Designing an antibody against a polyhydroxyalkanoic acid system protein

The target was a polyhydroxyalkanoic acid system family protein from Sphingomonadales: MEITVPHDLGRAEAKRQLEAGLPKLEQHIPGGGSLTSNFVSDDMLQLEINAMGQRIPVAIRIEDDRLDAEVSVPVFLKMMRGQIADFVKVSAEKMLQKP

The starting binder was an antibody Fv: VH: EVKLVESGGGLVQPGGSLTLSCATSGFTFSDYYMYWVRQTPEKRLEWVAYINDDGSSAYYSDAVKGRFTISRDNAKNTLFLQMSRLKSEDTAVYYCARLSETFLDYWGQGTSVTVSS VL: DVVMTQTPLSLPVSLGDQASISCRSSQSDFLLRIGSILHWYLQKPGQSPKLLIYKVSNRASGVPDRFSGSGSGTDFTLKISRVEAEDLGVYFCSQLNIFYGFTFGGGTKLEIK

The predicted pose of the binder on its target:
């Protein structure tokens, strides 16, 4: 499942805002779920969302004008795809939001 | 016909143990996540535990974590809830329920557990 | 923790009346609400709960069209256009969230006046 999040920050600033925002998002997830993150490179972020006992890998490529996310939704969560996609999209939008 | 039949409830002293069973029929049990949901004497519904289709992953509410164990035997189409260190707050009717998509579409008749001295 | 608040707790009606039951989620965080789906269950006297409405507005199999669900965000409503005796019982809203699983409302008892 593919999600695109537009931004006008450039790669470096987008990465910095994600680095600052992800720890806060991780703390925000209620018990019974989790989110972990790892920057694989300057332009590749790997997330793992744990929800309803399933691991949901998310690969995010950071571009100058957008994030390109690939969300791997397990078959058992196919009916929750919309909710998972919206969570990823809105979370990314909020972390990249300038004051 | 989908059937879920709980058994094994009863009267138990605080600190005691009890194992509930849910016999299933009328569907391919091994295709479904299964839940235990309890109804308190005040008639409130609370999820207790759920287990994935092959039994490899199990999840618990904070109220029971560390005390209860959910398990399944797919060869016998049976769901289990092993309860230990029971408290008065665990007094409830316990239902097994089948997860379909995002809702619990079939519930058993329930088995009553009373924790009292 | 998330609380689902149902109002009223008791709803006395005459047969043939309209009935309206409200369910409100305490989840104020918009981001966490996005991961939620709302359902309704009916528990008739002496029976276990049974699915009534799924995904806010979809009637379960065999549920008459006098039942309708609506709502979004934190506020949801179940309506019965003309109450029949078989509709009596306790109605529960339930929210499934991708992170914390099922949360149930406290119930609304539909009973004869």
């Amino acid at each position: 499942m593919e999600i695109t999040v537009p931004h006008d920050l450039g790669r470096a600033e987008a990465k910095r805002q994600l680095e600052a925002g992800l720890p806060k998002l991780e703390q925000h997830i209620p018990g019974g779920g989790s989110l972990t993150s790892n920057f694989v490179s300057d332009d590749m972020l790997q997330l793992e969302i744990n929800a309803m006992g399933q691991r949901i890998p998310v690969a995010i490529r950071i571009e100058d004008d957008r994030l390109d996310a690939e969300v791997s939704v397990p078959v058992f969560l196919k009916m929750m795809r919309g909710q998972i996609a919206d969570f990823v999209k809105v979370s990314a939008e909020k972390m990249l939001q300038k004051p | 016909e989908v059937k879920l039949v709980e058994s094994g409830g009863g009267l138990v002293q605080p600190g005691g143990s009890l194992t509930l069973s849910c016999a299933t029929s009328g569907f391919t049990f091994s295709d479904y996540y299964m839940y235990w949901v309890r109804q308190t004497p005040e008639k409130r519904l609370e999820w207790v535990a759920y287990i994935n289709d092959d039994g490899s992953s199990a999840y618990y509410s904070d109220a029971v974590k560390g005390r209860f164990t959910i398990s399944r035997d797919n060869a016998k189409n049976t769901l289990f809830l092993q309860m230990s260190r029971l408290k008065s707050e665990d007094t409830a009717v316990y239902y097994c329920a089948r997860l379909s998509e995002t809702f619990l579409d079939y519930w058993g008749q329930g088995t009553s557990v009373t924790v009292s001295s | 923790d998330v609380v689902m608040t149902q109002t009223p707790l008791s709803l006395p009606v005459s047969l043939g009346d309209q009935a309206s039951i409200s369910c409100r989620s305490s989840q104020s965080d918009f981001l966490l609400r996005i991961g939620s789906i709302l359902h309704w269950y009916l528990q008739k006297p002496g029976q276990s709960p049974k699915l009534l409405i799924y995904k806010v507005s979809n009637r379960a199999s065999g549920v008459p069209d006098r039942f309708s669900g609506s709502g979004s965000g934190t506020d949801f409503t179940l309506k019965i256009s003309r109450v029949e005796a078989e509709d009596l019982g306790v109605y529960f809203c339930s929210q499934l969230n991708i992170f914390y699983g099922f949360t149930f409302g406290g119930g609304t008892k539909l009973e004869i006046k």

The site was largely hydrophobic. It included a helical face bearing Gln83, Ile84, Phe87 and Val90, strand residues Ile49 and Ala51, and loops around Pro30, Met52 and Phe76 to Met80. Antibody residues are prefixed H: or L: for the heavy or light chain, target residues have no prefix, and numbering is sequential along each chain. All structures and binding effects described here were computed, not measured.

The first variant combined L:Leu32Trp with L:Phe99Leu and was predicted to destabilize the complex severely. In the starting design, L:Leu32 in CDR-L1 lay against His28 and Pro30. L:Phe99 in CDR-L3 nestled among Ile29, Pro30, Gly33, Ile49 and Phe87, with a backbone hydrogen bond to Gly33. The variant could not be placed reliably, so crowding by tryptophan and underfilling by leucine both remained possible explanations.

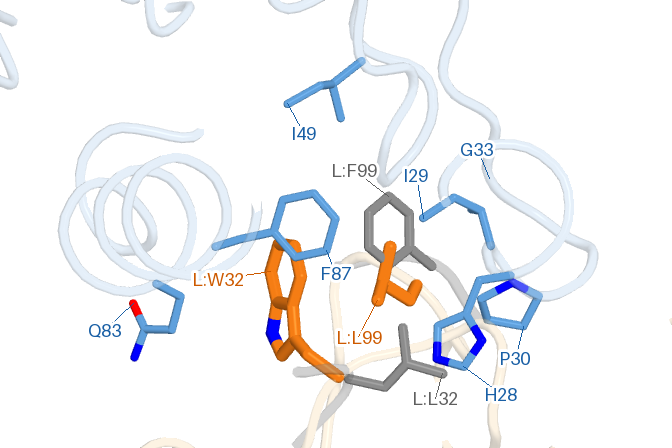
L:Phe99Leu and L:Leu32Trp near His28, Pro30, Ile49 and Phe87, with old side chains gray, new ones orange and target residues blue. The close-ups each come from a single predicted structure, whose polar contacts are dashed; some don't hold up in repeat predictions, and the text doesn't count them.

L:Phe99Thr, made alone, was predicted to diminish binding sharply. No dependable pose emerged. A small, polar threonine probably could not replace a phenyl ring among Ile29, Ile49 and Phe87, and the starting design remained the current lead.

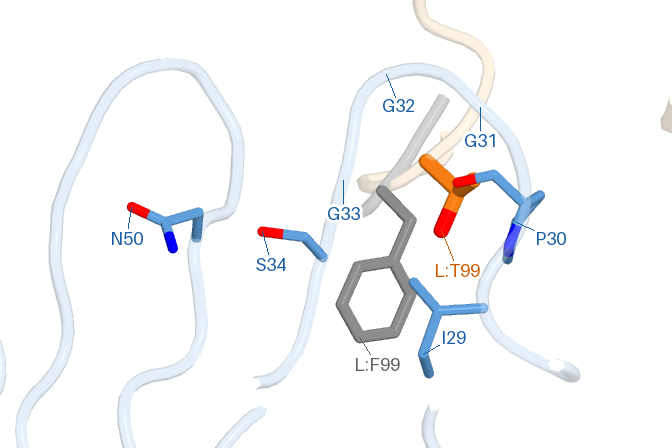
L:Phe99Thr beside the target stretch from Ile29 to Ser34.

Pairing H:Tyr33Gln with H:Glu101Asp had a positive predicted effect and gave a new lead. In CDR-H1, the tyrosine had hydrogen-bonded to Gln54 and touched Phe76, whereas glutamine bonded to the Phe76 backbone. In CDR-H3, the shorter aspartate only grazed Met79, where glutamate had packed. H:Tyr50 and H:Asn52 gained contact with Phe76, while some Met80 packing and a backbone bond from L:Ile98 to Met52 disappeared. A better fit around Phe76 may have outweighed those losses, though neither substitution could be credited alone.

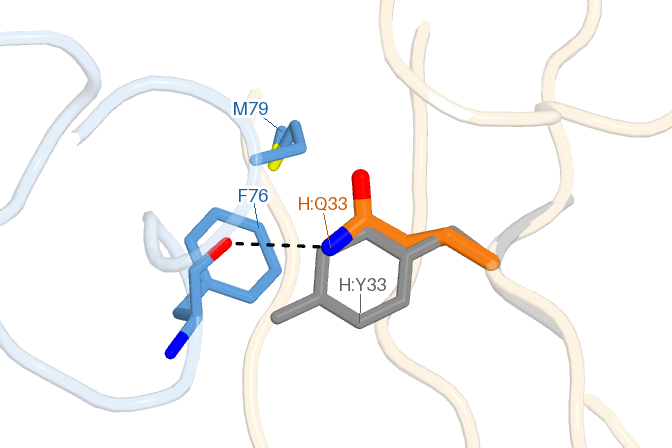
H:Tyr33Gln with Phe76 and Met79.

With H:Asp101Leu, the antibody was expected to be a much weaker binder. Although aspartate had hardly reached Met79, leucine found no stable partner at all. The pose shifted, and H:Gln33 lost its bond to Phe76. The acidic residue may therefore have supported the loop's arrangement, which extra hydrophobicity could not do.

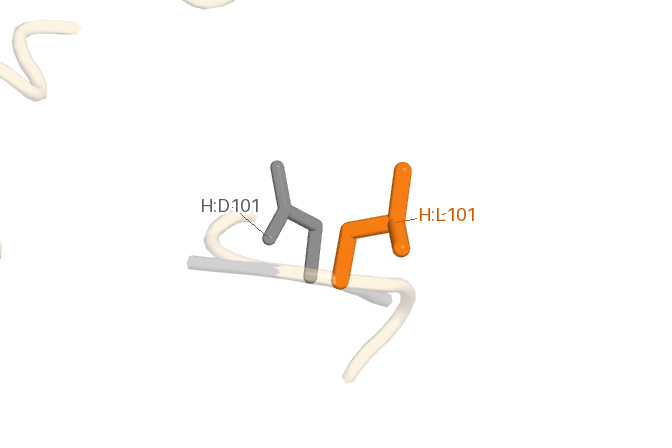
H:Asp101Leu, with no target residue close enough to be drawn.

H:Ala58Phe together with L:Asp29Leu was predicted to destabilize the complex greatly. H:Ala58 in CDR-H2 had made no lasting target contact, while L:Asp29 in CDR-L1 had rested against His28. Losing a polar partner for that histidine was a plausible cost, but the variant's pose was too uncertain to distinguish it from the added bulk of phenylalanine.

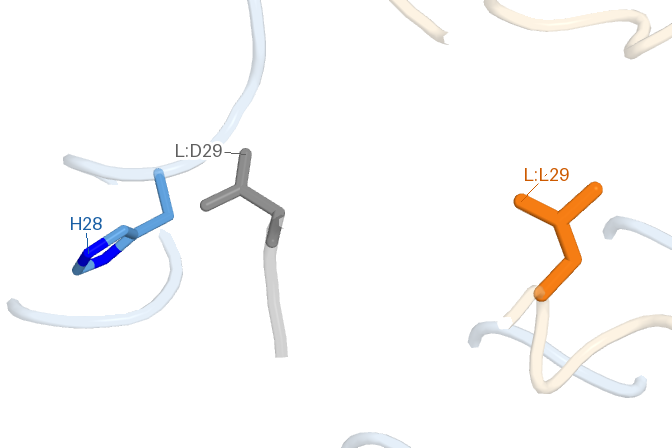
L:Asp29Leu beside His28.

For H:Leu99Val with L:Tyr100Pro, the predicted effect was strongly negative. The original residues had contacted Met79 from CDR-H3 and Pro30 from CDR-L3, respectively, and no trustworthy pose remained. Valine shortens a side chain's reach and proline restricts the backbone, so either could have disturbed its loop.

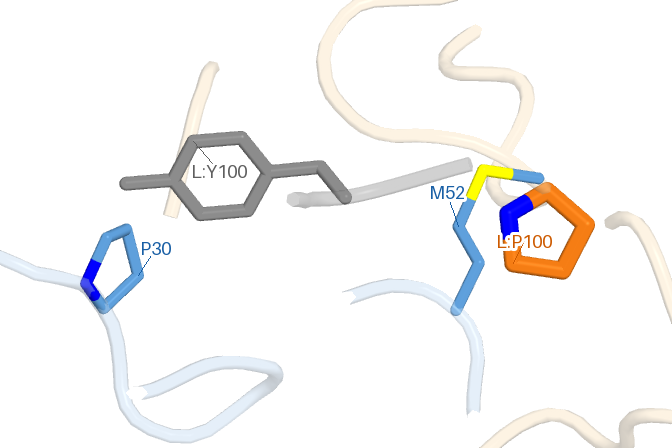
L:Tyr100Pro with Pro30 and Met52.

The combination of L:Phe30His and L:Tyr100Glu was predicted to diminish binding. L:Phe30 in CDR-L1 had leaned on Lys94, whereas histidine merely brushed Val90. Glutamate still touched Pro30, but L:Ile34 lost contact with Asp86. Despite gains elsewhere, including a hydrogen bond from H:Tyr50 to the Met52 backbone, the more polar pair apparently covered this surface less well.

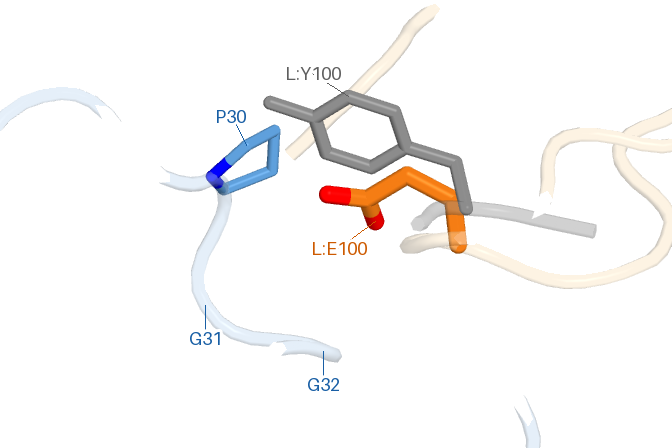
L:Tyr100Glu near Pro30, Gly31 and Gly32.

A variant carrying L:Leu32Val and L:Phe99Ile was expected to be a far weaker binder. In the current lead, L:Leu32 touched Pro30, and L:Phe99 sat among Ile29, Pro30, Ile49, Ala51 and Phe87. The variant had no reliable placement. Both replacements were hydrophobic, suggesting that size and shape also mattered here.

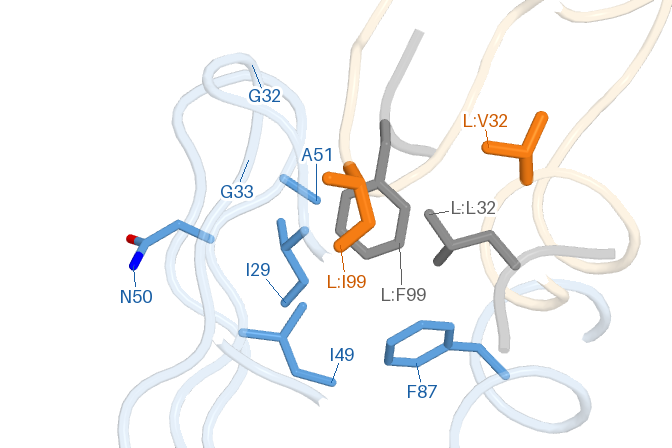
L:Phe99Ile and L:Leu32Val with Ile29, Ile49, Ala51 and Phe87.

L:Leu32Glu with L:Phe99Tyr also had a large negative predicted effect. Again, the contacts around Pro30 and Ile49 gave way to an uncertain pose. Tyrosine kept the ring but might have buried a hydroxyl, while glutamate put charge where leucine had met Pro30. The pairing left open whether tyrosine alone would be tolerated.

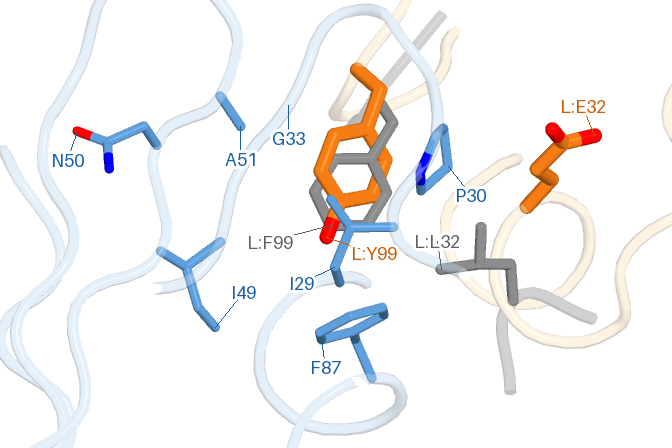
L:Phe99Tyr and L:Leu32Glu with Ile29, Pro30, Ile49 and Phe87.

The single substitution L:Ile98Leu was predicted to boost binding and was carried forward. This CDR-L3 isoleucine had touched Ala51, Met52, Leu77, Met80 and Ile84. Leucine retained the Ala51 and Ile84 contacts and the backbone hydrogen bond to Gln83, but let go of the rest. The contacts alone did not explain the gain. Moving the branch point away from the backbone may have allowed a less strained fit.

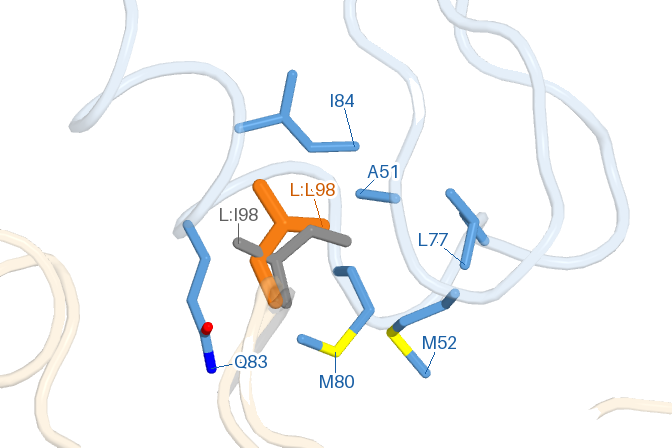
L:Ile98Leu among Ala51, Met52, Leu77, Met80, Gln83 and Ile84.

H:Tyr50Val with L:Gly35Leu was predicted to stabilize the complex, making this variant the current lead. In CDR-H2, valine kept contact with Phe76 but gave up tyrosine's packing and hydrogen bond with Met52. In CDR-L1, glycine had scarcely met Gln83 and Asp86, whereas leucine lay against Gln83 and Phe87. H:Tyr59 reached Phe76 and L:Leu98 reached Leu77, while L:Phe99 lost contact with Phe87. Filling space beside the helix was a plausible benefit, although the substitutions were not tested separately.

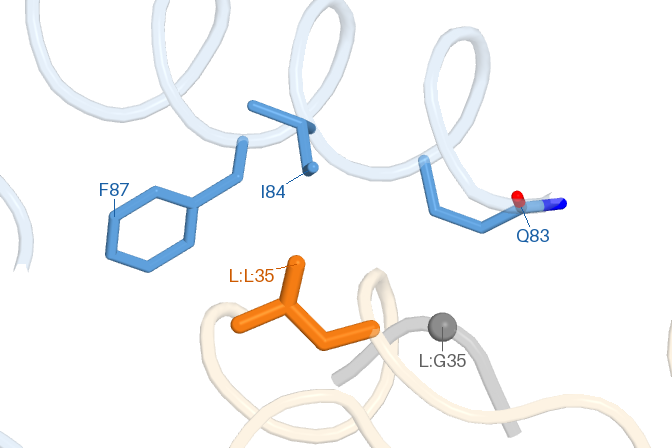
L:Gly35Leu beside Gln83, Ile84 and Phe87.

Introducing L:Leu31His and L:Leu96Val was predicted to diminish binding greatly. L:Leu31 in CDR-L1 had spanned His28, Phe87, Val90 and Lys94. Histidine kept Phe87, touched Leu25 and hydrogen-bonded to Ser91, but left the others. In CDR-L3, the shorter valine lost the Met80 contact made by L:Leu96. The new hydrogen bond apparently did not repay the lost packing.

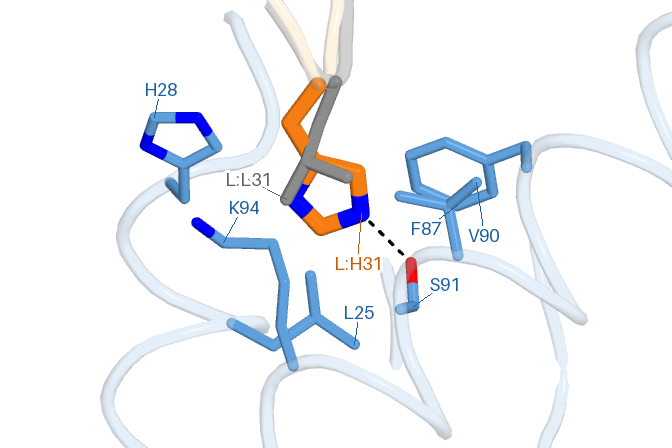
L:Leu31His among Leu25, His28, Phe87, Val90, Ser91 and Lys94.

The predicted effect of L:Phe30Glu with L:Leu31Trp was negative. Glutamate traded phenylalanine's Val90 contact for a salt bridge to Lys94. Tryptophan hydrogen-bonded to His28 and reached Leu25, Ser91 and Met95, but left Phe87 and Val90. Exposed polar interactions compete with water, so they may have been worth less than the hydrophobic contacts they replaced.

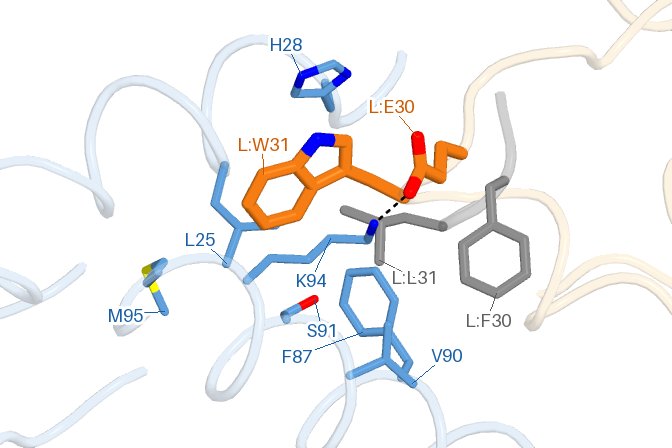
L:Leu31Trp and L:Phe30Glu with His28, Phe87, Val90, Lys94 and Met95.

H:Gln33Ile plus L:Leu31His gave what was expected to be a weaker binder. Isoleucine still touched Phe76 but could not reproduce glutamine's hydrogen bond to its backbone, and H:Tyr59 lost Phe76 too. Histidine again bonded to Ser91 while leaving His28, Val90 and Lys94. Either substitution could have accounted for the decline.

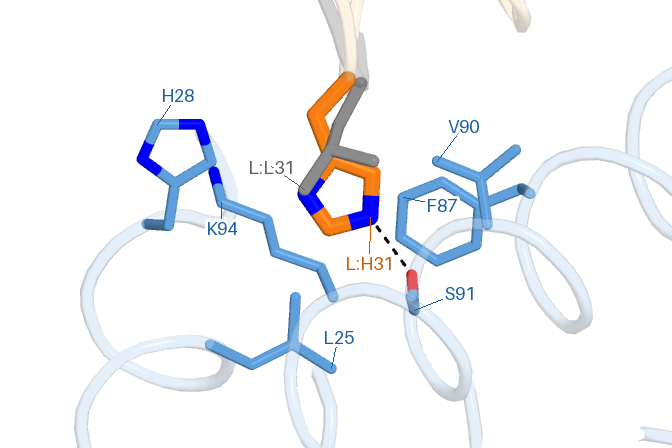
L:Leu31His with His28, Phe87, Val90 and Ser91.

H:Leu99Tyr with L:Leu31His was predicted to destabilize the complex. Tyrosine packed against Met79, which leucine had only skimmed in the current lead. Histidine kept Phe87 and Val90 and bonded to Ser91, but lost His28 and Lys94. Its recurring association with weaker predicted binding suggested a preference for leucine, though it was never tested alone. The steeper decline with L:Leu96Val hinted that the Met80 contact mattered as well.

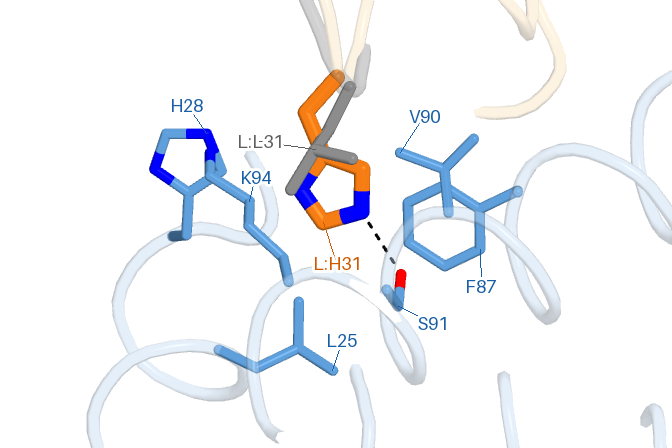
L:Leu31His near His28, Phe87, Ser91 and Lys94.

The best design overall carried H:Tyr33Gln, H:Tyr50Val, H:Glu101Asp, L:Gly35Leu and L:Ile98Leu. It had a confidently modelled interface and was expected to be a much stronger binder than the starting antibody.

Its sequence was: VH: EVKLVESGGGLVQPGGSLTLSCATSGFTFSDYQMYWVRQTPEKRLEWVAVINDDGSSAYYSDAVKGRFTISRDNAKNTLFLQMSRLKSEDTAVYYCARLSDTFLDYWGQGTSVTVSS VL: DVVMTQTPLSLPVSLGDQASISCRSSQSDFLLRILSILHWYLQKPGQSPKLLIYKVSNRASGVPDRFSGSGSGTDFTLKISRVEAEDLGVYFCSQLNLFYGFTFGGGTKLEIK

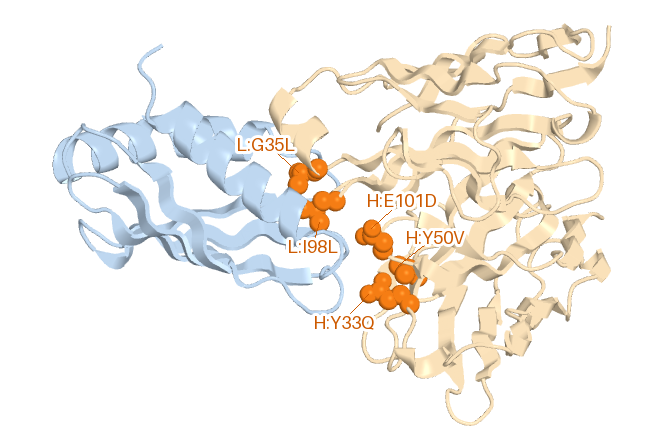
The final complex, with the target pale blue, the binder pale orange and side chains that differ from the start as orange spheres.

The predictions favored a mainly hydrophobic light-chain interface with well-fitted side chains. The clearest preferences were for phenylalanine at L:99, against Ile29, Pro30 and Ile49, and leucine at L:98, against Ala51, Leu77 and Ile84. Evidence from paired substitutions supported L:Phe30, L:Leu31 and L:Leu35 along the helix bearing Phe87 and Val90, L:Leu32 and L:Tyr100 at Pro30, L:Leu96 at Met80, and a polar L:Asp29 beside His28. On the heavy chain, the favored arrangement surrounded Phe76 with H:Val50, H:Asn52, H:Ser57 and H:Tyr59, while H:Gln33 bonded to its backbone. The predictions argued against shrinking L:Phe99, replacing the acidic H:Asp101 with leucine, and trading hydrophobic packing on the helix for new hydrogen bonds or salt bridges.